Client: The target is a bacterial bifunctional nuclease family protein.

Target sequence: MKLKKVNVYQLATDIVTDDAVVILKEENGSSILPIIIGHFEASSIAIALEKLKIERPMTHDLIKNILETLGIKIQKIVITELKGSTYYATIYLQKDEKLFEIDARPSDSIAIAVRTGSPIYVNESLLQNIPIVEYSEKSHEVKSISSLPEDEEKEKFKQFLEKIKPTDFIKFFQEEQKKEDKEERDE

Starting minibinder: KMSREEIAKKALKEVKKEVKKIYEEDPEVFKGGIPPIIYTYPYLNLLLVEKGQKPLSFDEYLELVR

This is the structural model for those sequences.
């Protein structure tokens, strides 16, 4: 399993399901991992990221306090795999010279990691690329869609667009070679 | 009279309706760990360009859907 270090990039709401989504981003790269999480866990992450002062400890603060009181340190958090629709995470703990691994939800692991300053890693195979619409300032038109993932994912996205507006968008997936001799256009 | 932000929010409502319809009728399009929010980003930008607007950066998009 090859691991990549990530940080919490942003929290968002999925526009279709209204679920909270935490967006993790590769520390030295452009790949992301969006994970659907619970709203309460998203609020917990948001509070920690914004460093908001809360009068009473929340659940994740309580967990942090328990670990500190018992002399337990978090070595790292690892998001390991996607089984079906469920992401799995492991919290790596150390007390003295003993190491422990705790199965946890990614949402809880992230909420704790942000509070403790612990590093977050993900299995590299879970990382995704962001699709980017290539735009021409000169012509005010879309040129193409780049940074699509593997060819299979590109085909899935094309099928998605075909269901919405089949005639208007299919041209952006036709990467024509220069031998088709496009006219000179400033775009 | 509409501002760029108002146009983007209105376009997002249109995108939400279309994506939700596909999600309900053919959820297999979203299988493979790519949630709808990732698909809507490039689609929203295509619609914005149709409406005479520049596409949003990913950061701008995430702020809009936050």
């Amino acid at each position: 399993m090859k691991l990549k270090k990530v940080n919490v990039y942003q929290l968002a709401t999925d526009i279709v399901t209204d679920d909270a989504v935490v967006i993790l981003k590769e520390e030295n790269g452009s790949s992301i991992l969006p994970i659907i999480i619970g709203h309460f866990e998203a609020s917990s992450i948001a509070i920690a990221l914004e460093k908001l002062k809360i009068e009473r400890p929340m659940t994740h603060d309580l967990i942090k306090n328990i670990l500190e009181t018992l002399g337990i340190k978090i070595q790292k958090i690892v998001i390991t795999e996607l089984k079906g629709s469920t992401y799995y995470a492991t919290i790596y703990l150390q007390k003295d010279e003993k190491l422990f691994e705790i199965d946890a939800r990614p949402s809880d692991s992230i909420a704790i990691a942000v509070r403790t300053g612990s590093p977050i890693y993900v299995n590299e195979s879970l990382l995704q690329n962001i699709p980017i619409v290539e735009y021409s300032e000169k012509s005010h038109e879309v040129k193409s869609i780049s940074s699509l993932p593997e060819d299979e994912e590109k085909e899935k996205f094309k099928q998605f667009l075909e269901k919405i507006k089949p005639t208007d968008f299919i041209k952006f997936f036709q990467e024509e070679q220069k031998k088709e001799d496009k006219e000179e256009r400033d775009e | 009279k509409m501002s760029r932000e108002e146009i983007a929010k209105k376009a997002l409502k249109e995108v939400k309706k279309e994506v939700k319809k596909i999600y309900e009728e053919d959820p297999e399009v979203f299988k493979g760990g790519i949630p709808p929010i990732i698909y809507t980003y490039p689609y929203l930008n295509l619609l914005l360009v149709e409406k005479g607007q520049k596409p949003l950066s990913f950061d701008e998009y995430l702020e809009l859907v936050r």

Consultant: Nothing here has been measured; the structures and all effects on binding are computed predictions.

Client: With the starting binder as the template, how does p.Tyr23Asp + p.Phe58Val fare?

Consultant: This mutant is predicted to bind more weakly. In helix 1, Tyr23 rests against the target's Val16 and Thr17, whereas aspartate only grazes Val16. In helix 3, valine keeps Phe58's contact with target Ile130 but loses Ile32. Both mutations remove aromatic surface, and either could be responsible.

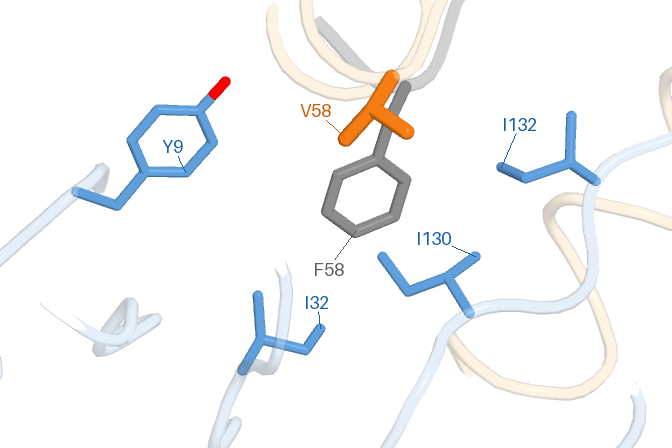
Binder p.Phe58Val, with the old side chain in gray, the new one in orange, and target residues including Tyr9, Ile32 and Ile130 in blue. Only one of the repeated predictions is pictured each time, with dashes for its possible hydrogen bonds; the text counts only contacts that most of the models share.

Client: What about p.Ile37Met, in helix 2?

Consultant: It is superior by the score and becomes the template. The backbone hydrogen bond to target Asp14 stays, while the packing moves from Asp14 to target Val21. The longer, unbranched methionine probably reaches that hydrophobic strand residue more easily.

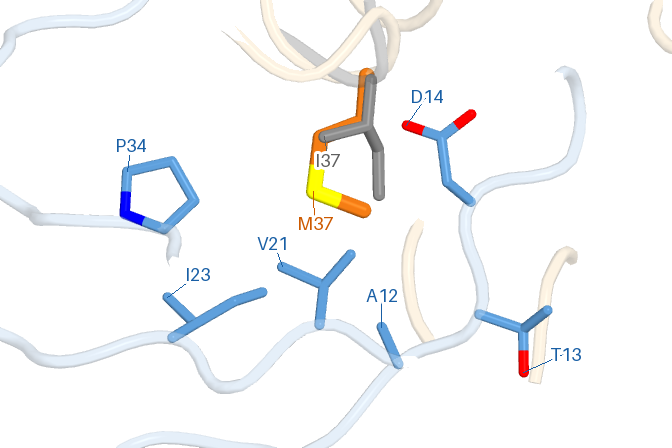
Binder p.Ile37Met with target Ala12, Asp14, Val21 and Ile23.

Client: And p.Phe30Tyr, in the loop after helix 1?

Consultant: The mutation is computed to be unfavorable. Either ring lies against target Phe160, so that contact doesn't explain the result. The added hydroxyl may be awkward to bury, and elsewhere some packing is lost, including binder Lys20 against target Val16.

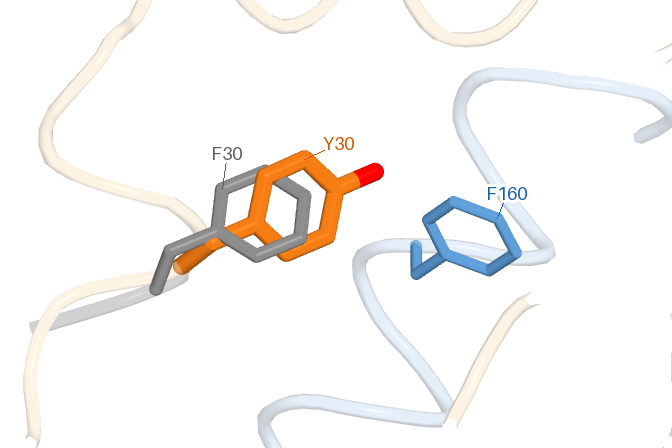
Binder p.Phe30Tyr beside target Phe160.

Client: How does p.Phe58His compare with the template?

Consultant: It is inferior by the score. In this template Phe58 touches the target's Ile23 and Ile130, and histidine retains only Ile130. A smaller, more polar ring presumably covers these isoleucines less well, which would also fit the earlier mutant with valine here.

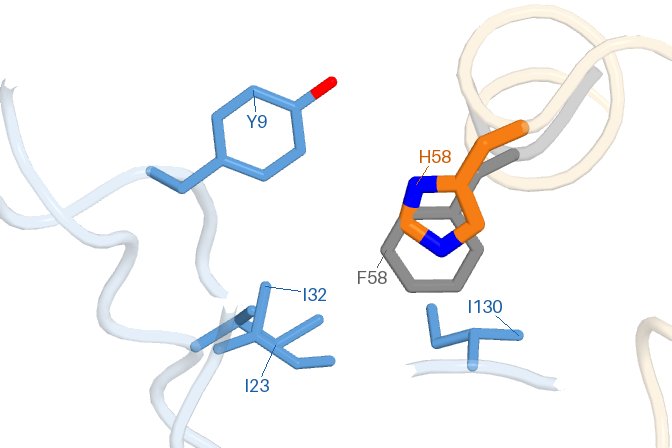
Binder p.Phe58His among target Tyr9, Ile23, Ile32 and Ile130.

Client: What does p.Pro42Arg do in helix 2?

Consultant: Predicted binding is about the same, so proline stays. Arginine keeps the contact with target Pro131 and exchanges Phe157 for Leu148. The binder also shifts, with helix 1 gaining some contacts and losing others, so the effects may cancel.

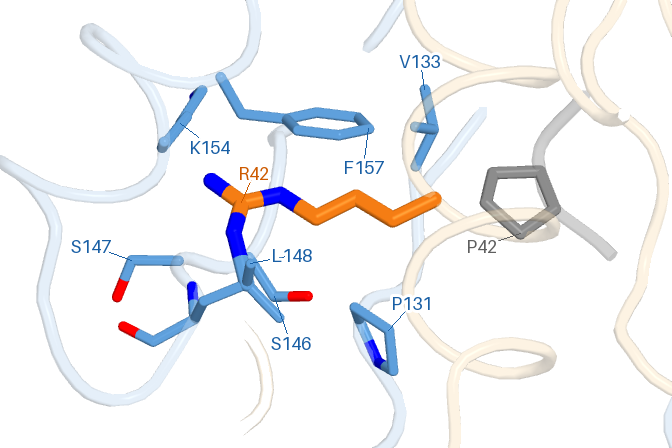
Binder p.Pro42Arg with target Pro131, Leu148 and Phe157.

Client: And p.Leu46Ala, a turn further along?

Consultant: It is roughly level by the score, and the template keeps leucine. Leu46 sits among the target's Val133, Val142, Ile145, Phe157, Leu161, Phe169 and Phe172; alanine reaches only Val142 and Phe157. The binder settles into a different position, where new contacts, such as a salt bridge from its Glu18 to target Lys163, may compensate.

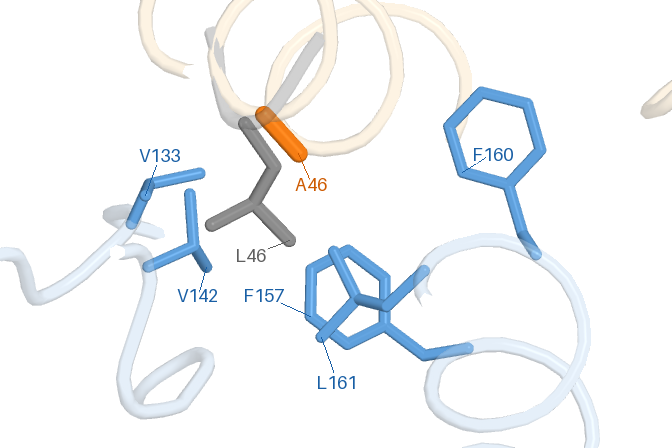
Binder p.Leu46Ala near target Val133, Val142 and Phe157, with the old binder laid onto the new pose.

Client: What happens with p.Tyr39Trp + p.Lys54Asp?

Consultant: The pair is computed to be unfavorable. In helix 2, tryptophan keeps target Phe157 but trades Phe160 for Pro149. In the following loop, aspartate forms a hydrogen bond with target Tyr135 but gives up Lys54's salt bridge to target Glu137. The cost could come from the bulkier ring, the reversed charge or both.

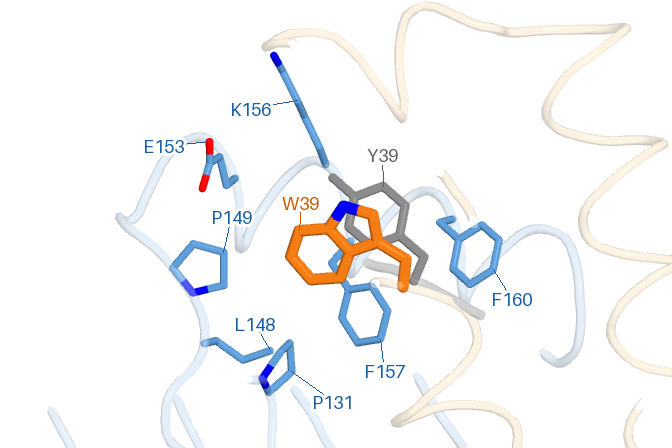
Binder p.Tyr39Trp with target Pro149, Phe157 and Phe160.

Client: How about p.Gly32Asn, in the loop before helix 2?

Consultant: This mutant is predicted to bind more tightly, so Asn32 joins Met37 in the template. Glycine only brushes the target's Leu82, Gly84 and Ser85, while asparagine makes a hydrogen bond to the Gly84 backbone. Nearby, hydrogen bonds appear from binder Lys31 to target Gln128, and through backbone atoms between binder Glu28 and target Lys156 and between binder Gly33 and target Tyr87. The amide may help seat the whole loop.

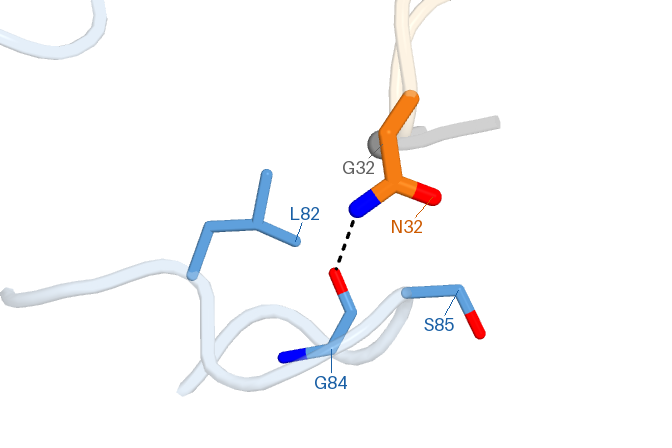
Binder p.Gly32Asn beside target Leu82, Gly84 and Ser85.

Client: What is the outcome for p.Lys20Glu + p.Leu46Phe?

Consultant: It is far inferior by the score. In helix 1, glutamate hardly reaches target Val16, which Lys20 leans on. Phenylalanine keeps only target Val142 from the hydrophobic cluster around Leu46, perhaps because a rigid ring fits it poorly. Several of the binder loop's hydrogen bonds also vanish. Neither mutation can be blamed alone.

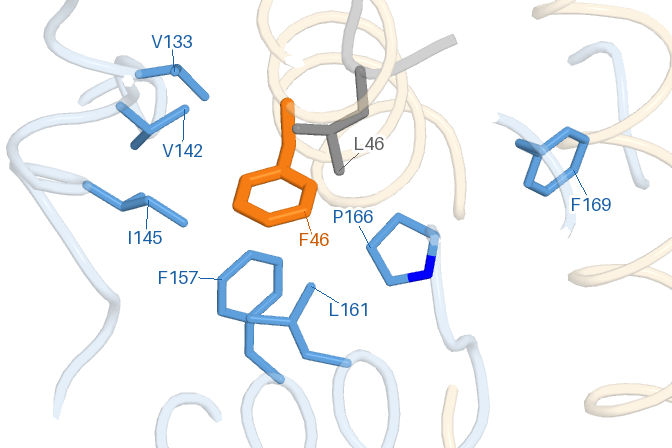
Binder p.Leu46Phe with target Val133, Val142, Leu161 and Phe169.

Client: And p.Leu46Ala again, now that the template carries Asn32?

Consultant: Here it is predicted to bind more weakly. Alanine merely skims the target's Val133 and Val142 and loses the rest of the cluster. The likely difference is that this time no repositioning of the binder makes up for the missing side chain. A mutation tolerated in one template can be costly in another.

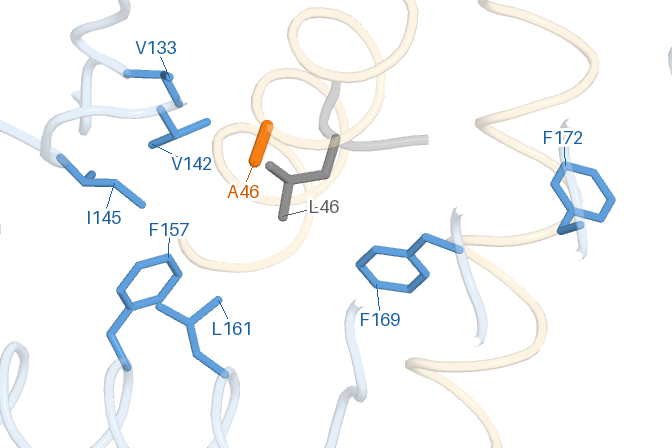
Binder p.Leu46Ala with target Val133, Val142, Ile145 and Phe172.

Client: Does p.Val29Ile, in the first loop, change anything?

Consultant: It is computed to be about neutral, and valine stays. Both side chains rest on the target's Phe160 and Lys163, so the extra carbon appears to find nothing new to cover.

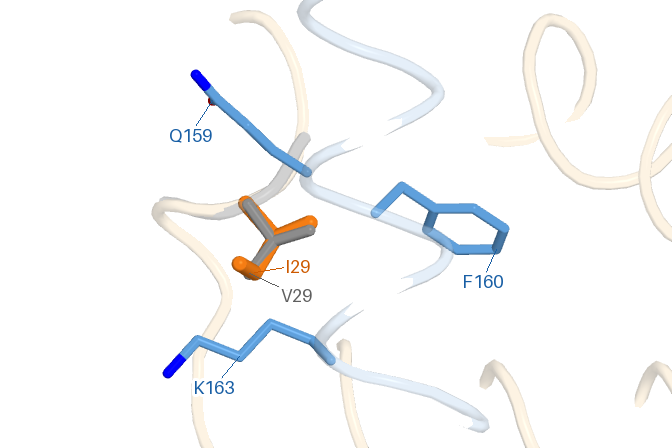
Binder p.Val29Ile beside target Gln159, Phe160 and Lys163.

Client: What about p.Pro35Gln, just before helix 2?

Consultant: By the score, this mutant is inferior. Binder Pro35 nestles against the target's Val21, Pro34 and Ile36, and glutamine holds only Pro34. Hydrogen bonds from binder residues 28, 31 and 32 go too. Proline probably supplies both a compact nonpolar surface and a constraint on the loop's shape.

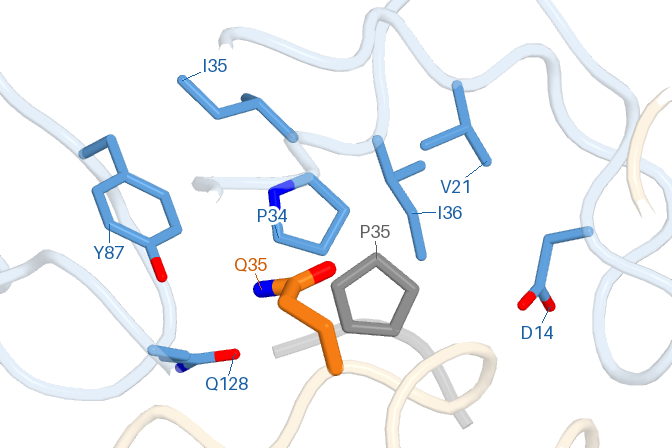
Binder p.Pro35Gln with target Val21, Pro34 and Ile36.

Client: And p.Val15Ala, in helix 1?

Consultant: Predicted binding is essentially unchanged, so the template stands. Valine makes only glancing contact with target Ile15, and alanine has no lasting contact at all. The same loop hydrogen bonds disappear here without a clear penalty, which cautions against explaining other outcomes by those bonds alone.

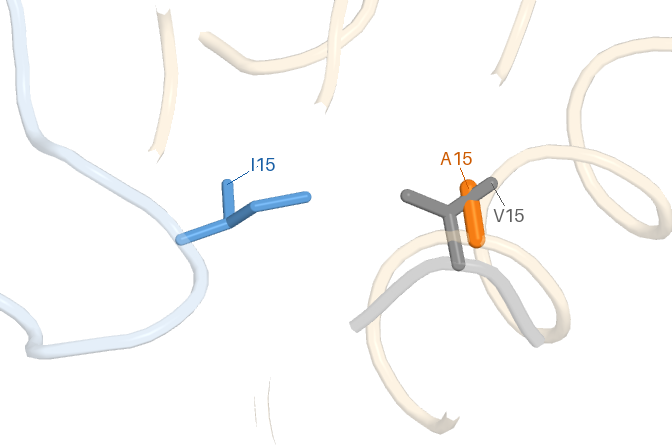
Binder p.Val15Ala near target Ile15.

Client: How does p.Tyr23Phe + p.Lys31His come out?

Consultant: Together they are computed to be unfavorable. Phenylalanine preserves the packing on target Val16 and Thr17. Histidine lies against target Lys156, but loses Lys31's hydrogen bond to target Gln128 and its salt bridge to Glu153. That points toward the shorter, mostly uncharged histidine, although the pair doesn't isolate it.

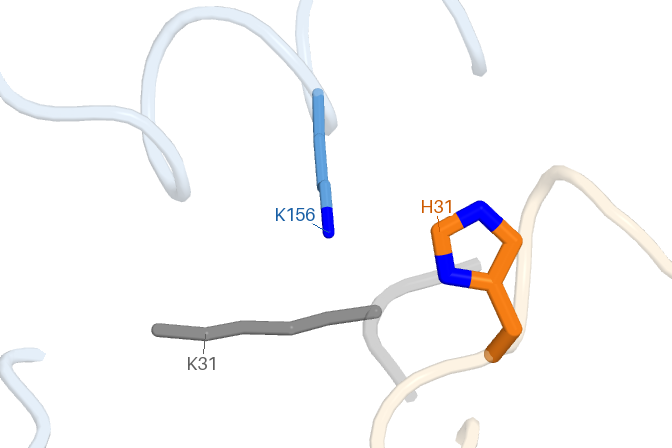
Binder p.Lys31His near target Lys156, with the old binder laid onto the new pose.

Client: What does p.Leu46Asn do?

Consultant: The mutant is predicted to bind far more weakly. Asparagine leaves all of leucine's partners and touches only target Phe160, while the binder shifts and helix 1 changes its contacts. Although close to leucine in size, a polar amide is probably a poor match for such an oily pocket.

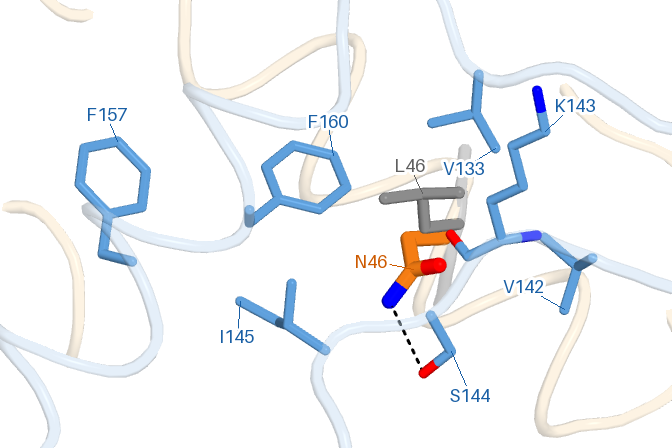
Binder p.Leu46Asn with target Val133, Val142, Ile145 and Phe160.

Client: And p.Met37Gln + p.Ile38Asn, early in helix 2?

Consultant: This combination is computed to be strongly unfavorable. Glutamine retains the backbone hydrogen bond to target Asp14 but loses Val21. Asparagine swaps packing on target Ile130 for a hydrogen bond to Gln128. The new polar contact seems a poor return for the hydrophobic packing lost across both positions.

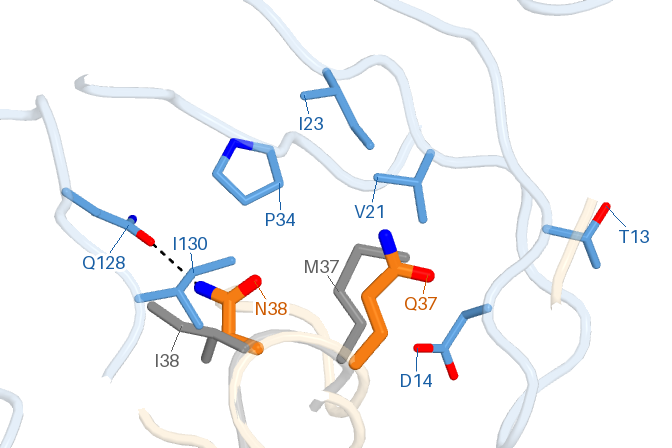
Binder p.Met37Gln + p.Ile38Asn with target Asp14, Val21, Gln128 and Ile130.

Client: How about p.Gly33Ala + p.Tyr41Glu?

Consultant: That mutant is far inferior by the score. In the loop, alanine touches the target's Leu82 and Tyr87 but lacks glycine's backbone hydrogen bond to Tyr87. In helix 2, glutamate loses tyrosine's contact with target Ile130 and scarcely meets Pro131. A strained loop, a charge beside nonpolar residues, or both could account for it.

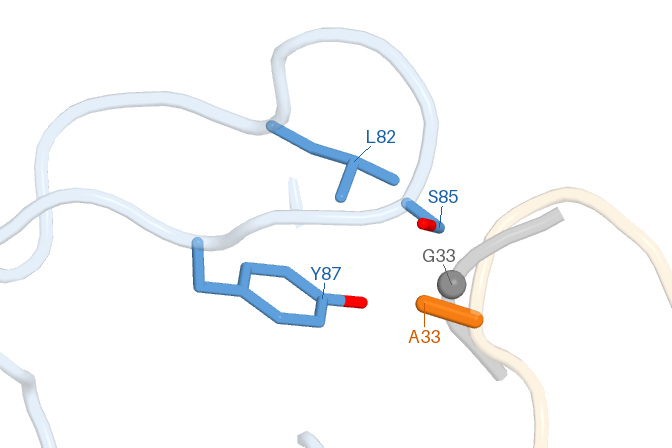
Binder p.Gly33Ala beside target Leu82, Ser85 and Tyr87.

Client: What happens with p.Lys31Arg + p.Ile38Met?

Consultant: It is predicted to bind more tightly, and both mutations enter the template. Arginine keeps the hydrogen bond to target Gln128 and the salt bridge to Glu153, and adds packing against Glu153 and Lys156. Methionine moves from target Ile130 to the target's strand residues Ile32 and Pro34. Longer reach with similar chemistry may help at either position, even though binder Asn32 loses its hydrogen bond to target Gly84.

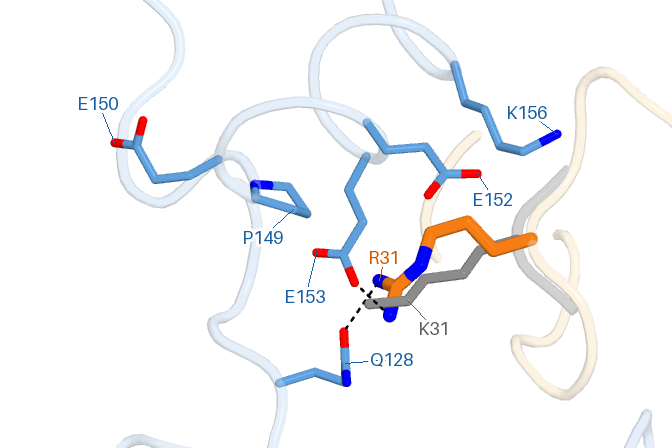
Binder p.Lys31Arg with target Gln128, Glu153 and Lys156.

Client: Which design is best overall?

Consultant: The one carrying p.Lys31Arg + p.Gly32Asn + p.Ile37Met + p.Ile38Met. It is far superior to the start by the score, and its interface is predicted with confidence.

Final sequence: KMSREEIAKKALKEVKKEVKKIYEEDPEVFRNGIPPMMYTYPYLNLLLVEKGQKPLSFDEYLELVR

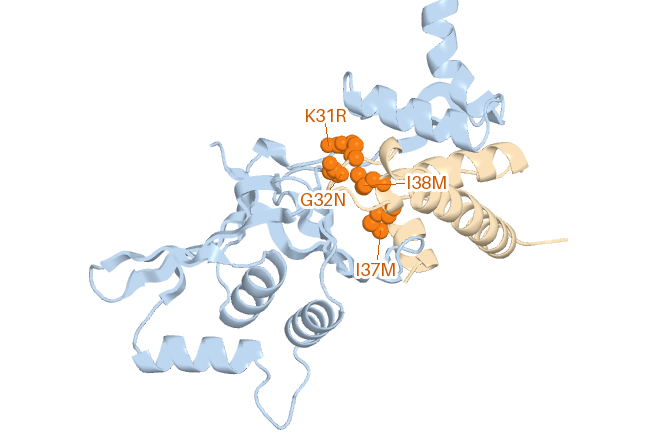
The final complex, with the target in pale blue, the binder in pale orange and the side chains that differ from the start as orange spheres.

Client: So what does this target want from a binder?

Consultant: The predictions favor a broad hydrophobic face built around helix 2. Leucine suits binder position 46, in the pocket of target Val133, Val142, Ile145, Leu161, Phe169 and Phe172. Pro35, Met37 and Met38 of the binder cover the target's strands around Val21, Ile32 and Pro34, and binder Phe58 spans target Ile23, Ile32 and Ile130. The binder's Phe30 and Tyr39 meet target Phe160, its Tyr23 covers target Val16 and Thr17, and its Tyr41 lies on target Ile130.

In the binder's loops, they favor Asn32, Gly33 and long, positive side chains at 31 and 54, facing target Glu153 and Glu137 respectively. The evidence for binder positions 23, 31, 33, 38, 39, 41 and 54 comes only from paired mutations, so it is less certain. The substitutions tried at 15, 29 and 42 make little predicted difference.

The predictions argue against shrinking Leu46, adding a hydroxyl to Phe30 and, above all, putting polar or charged side chains where the binder covers hydrophobic target surface.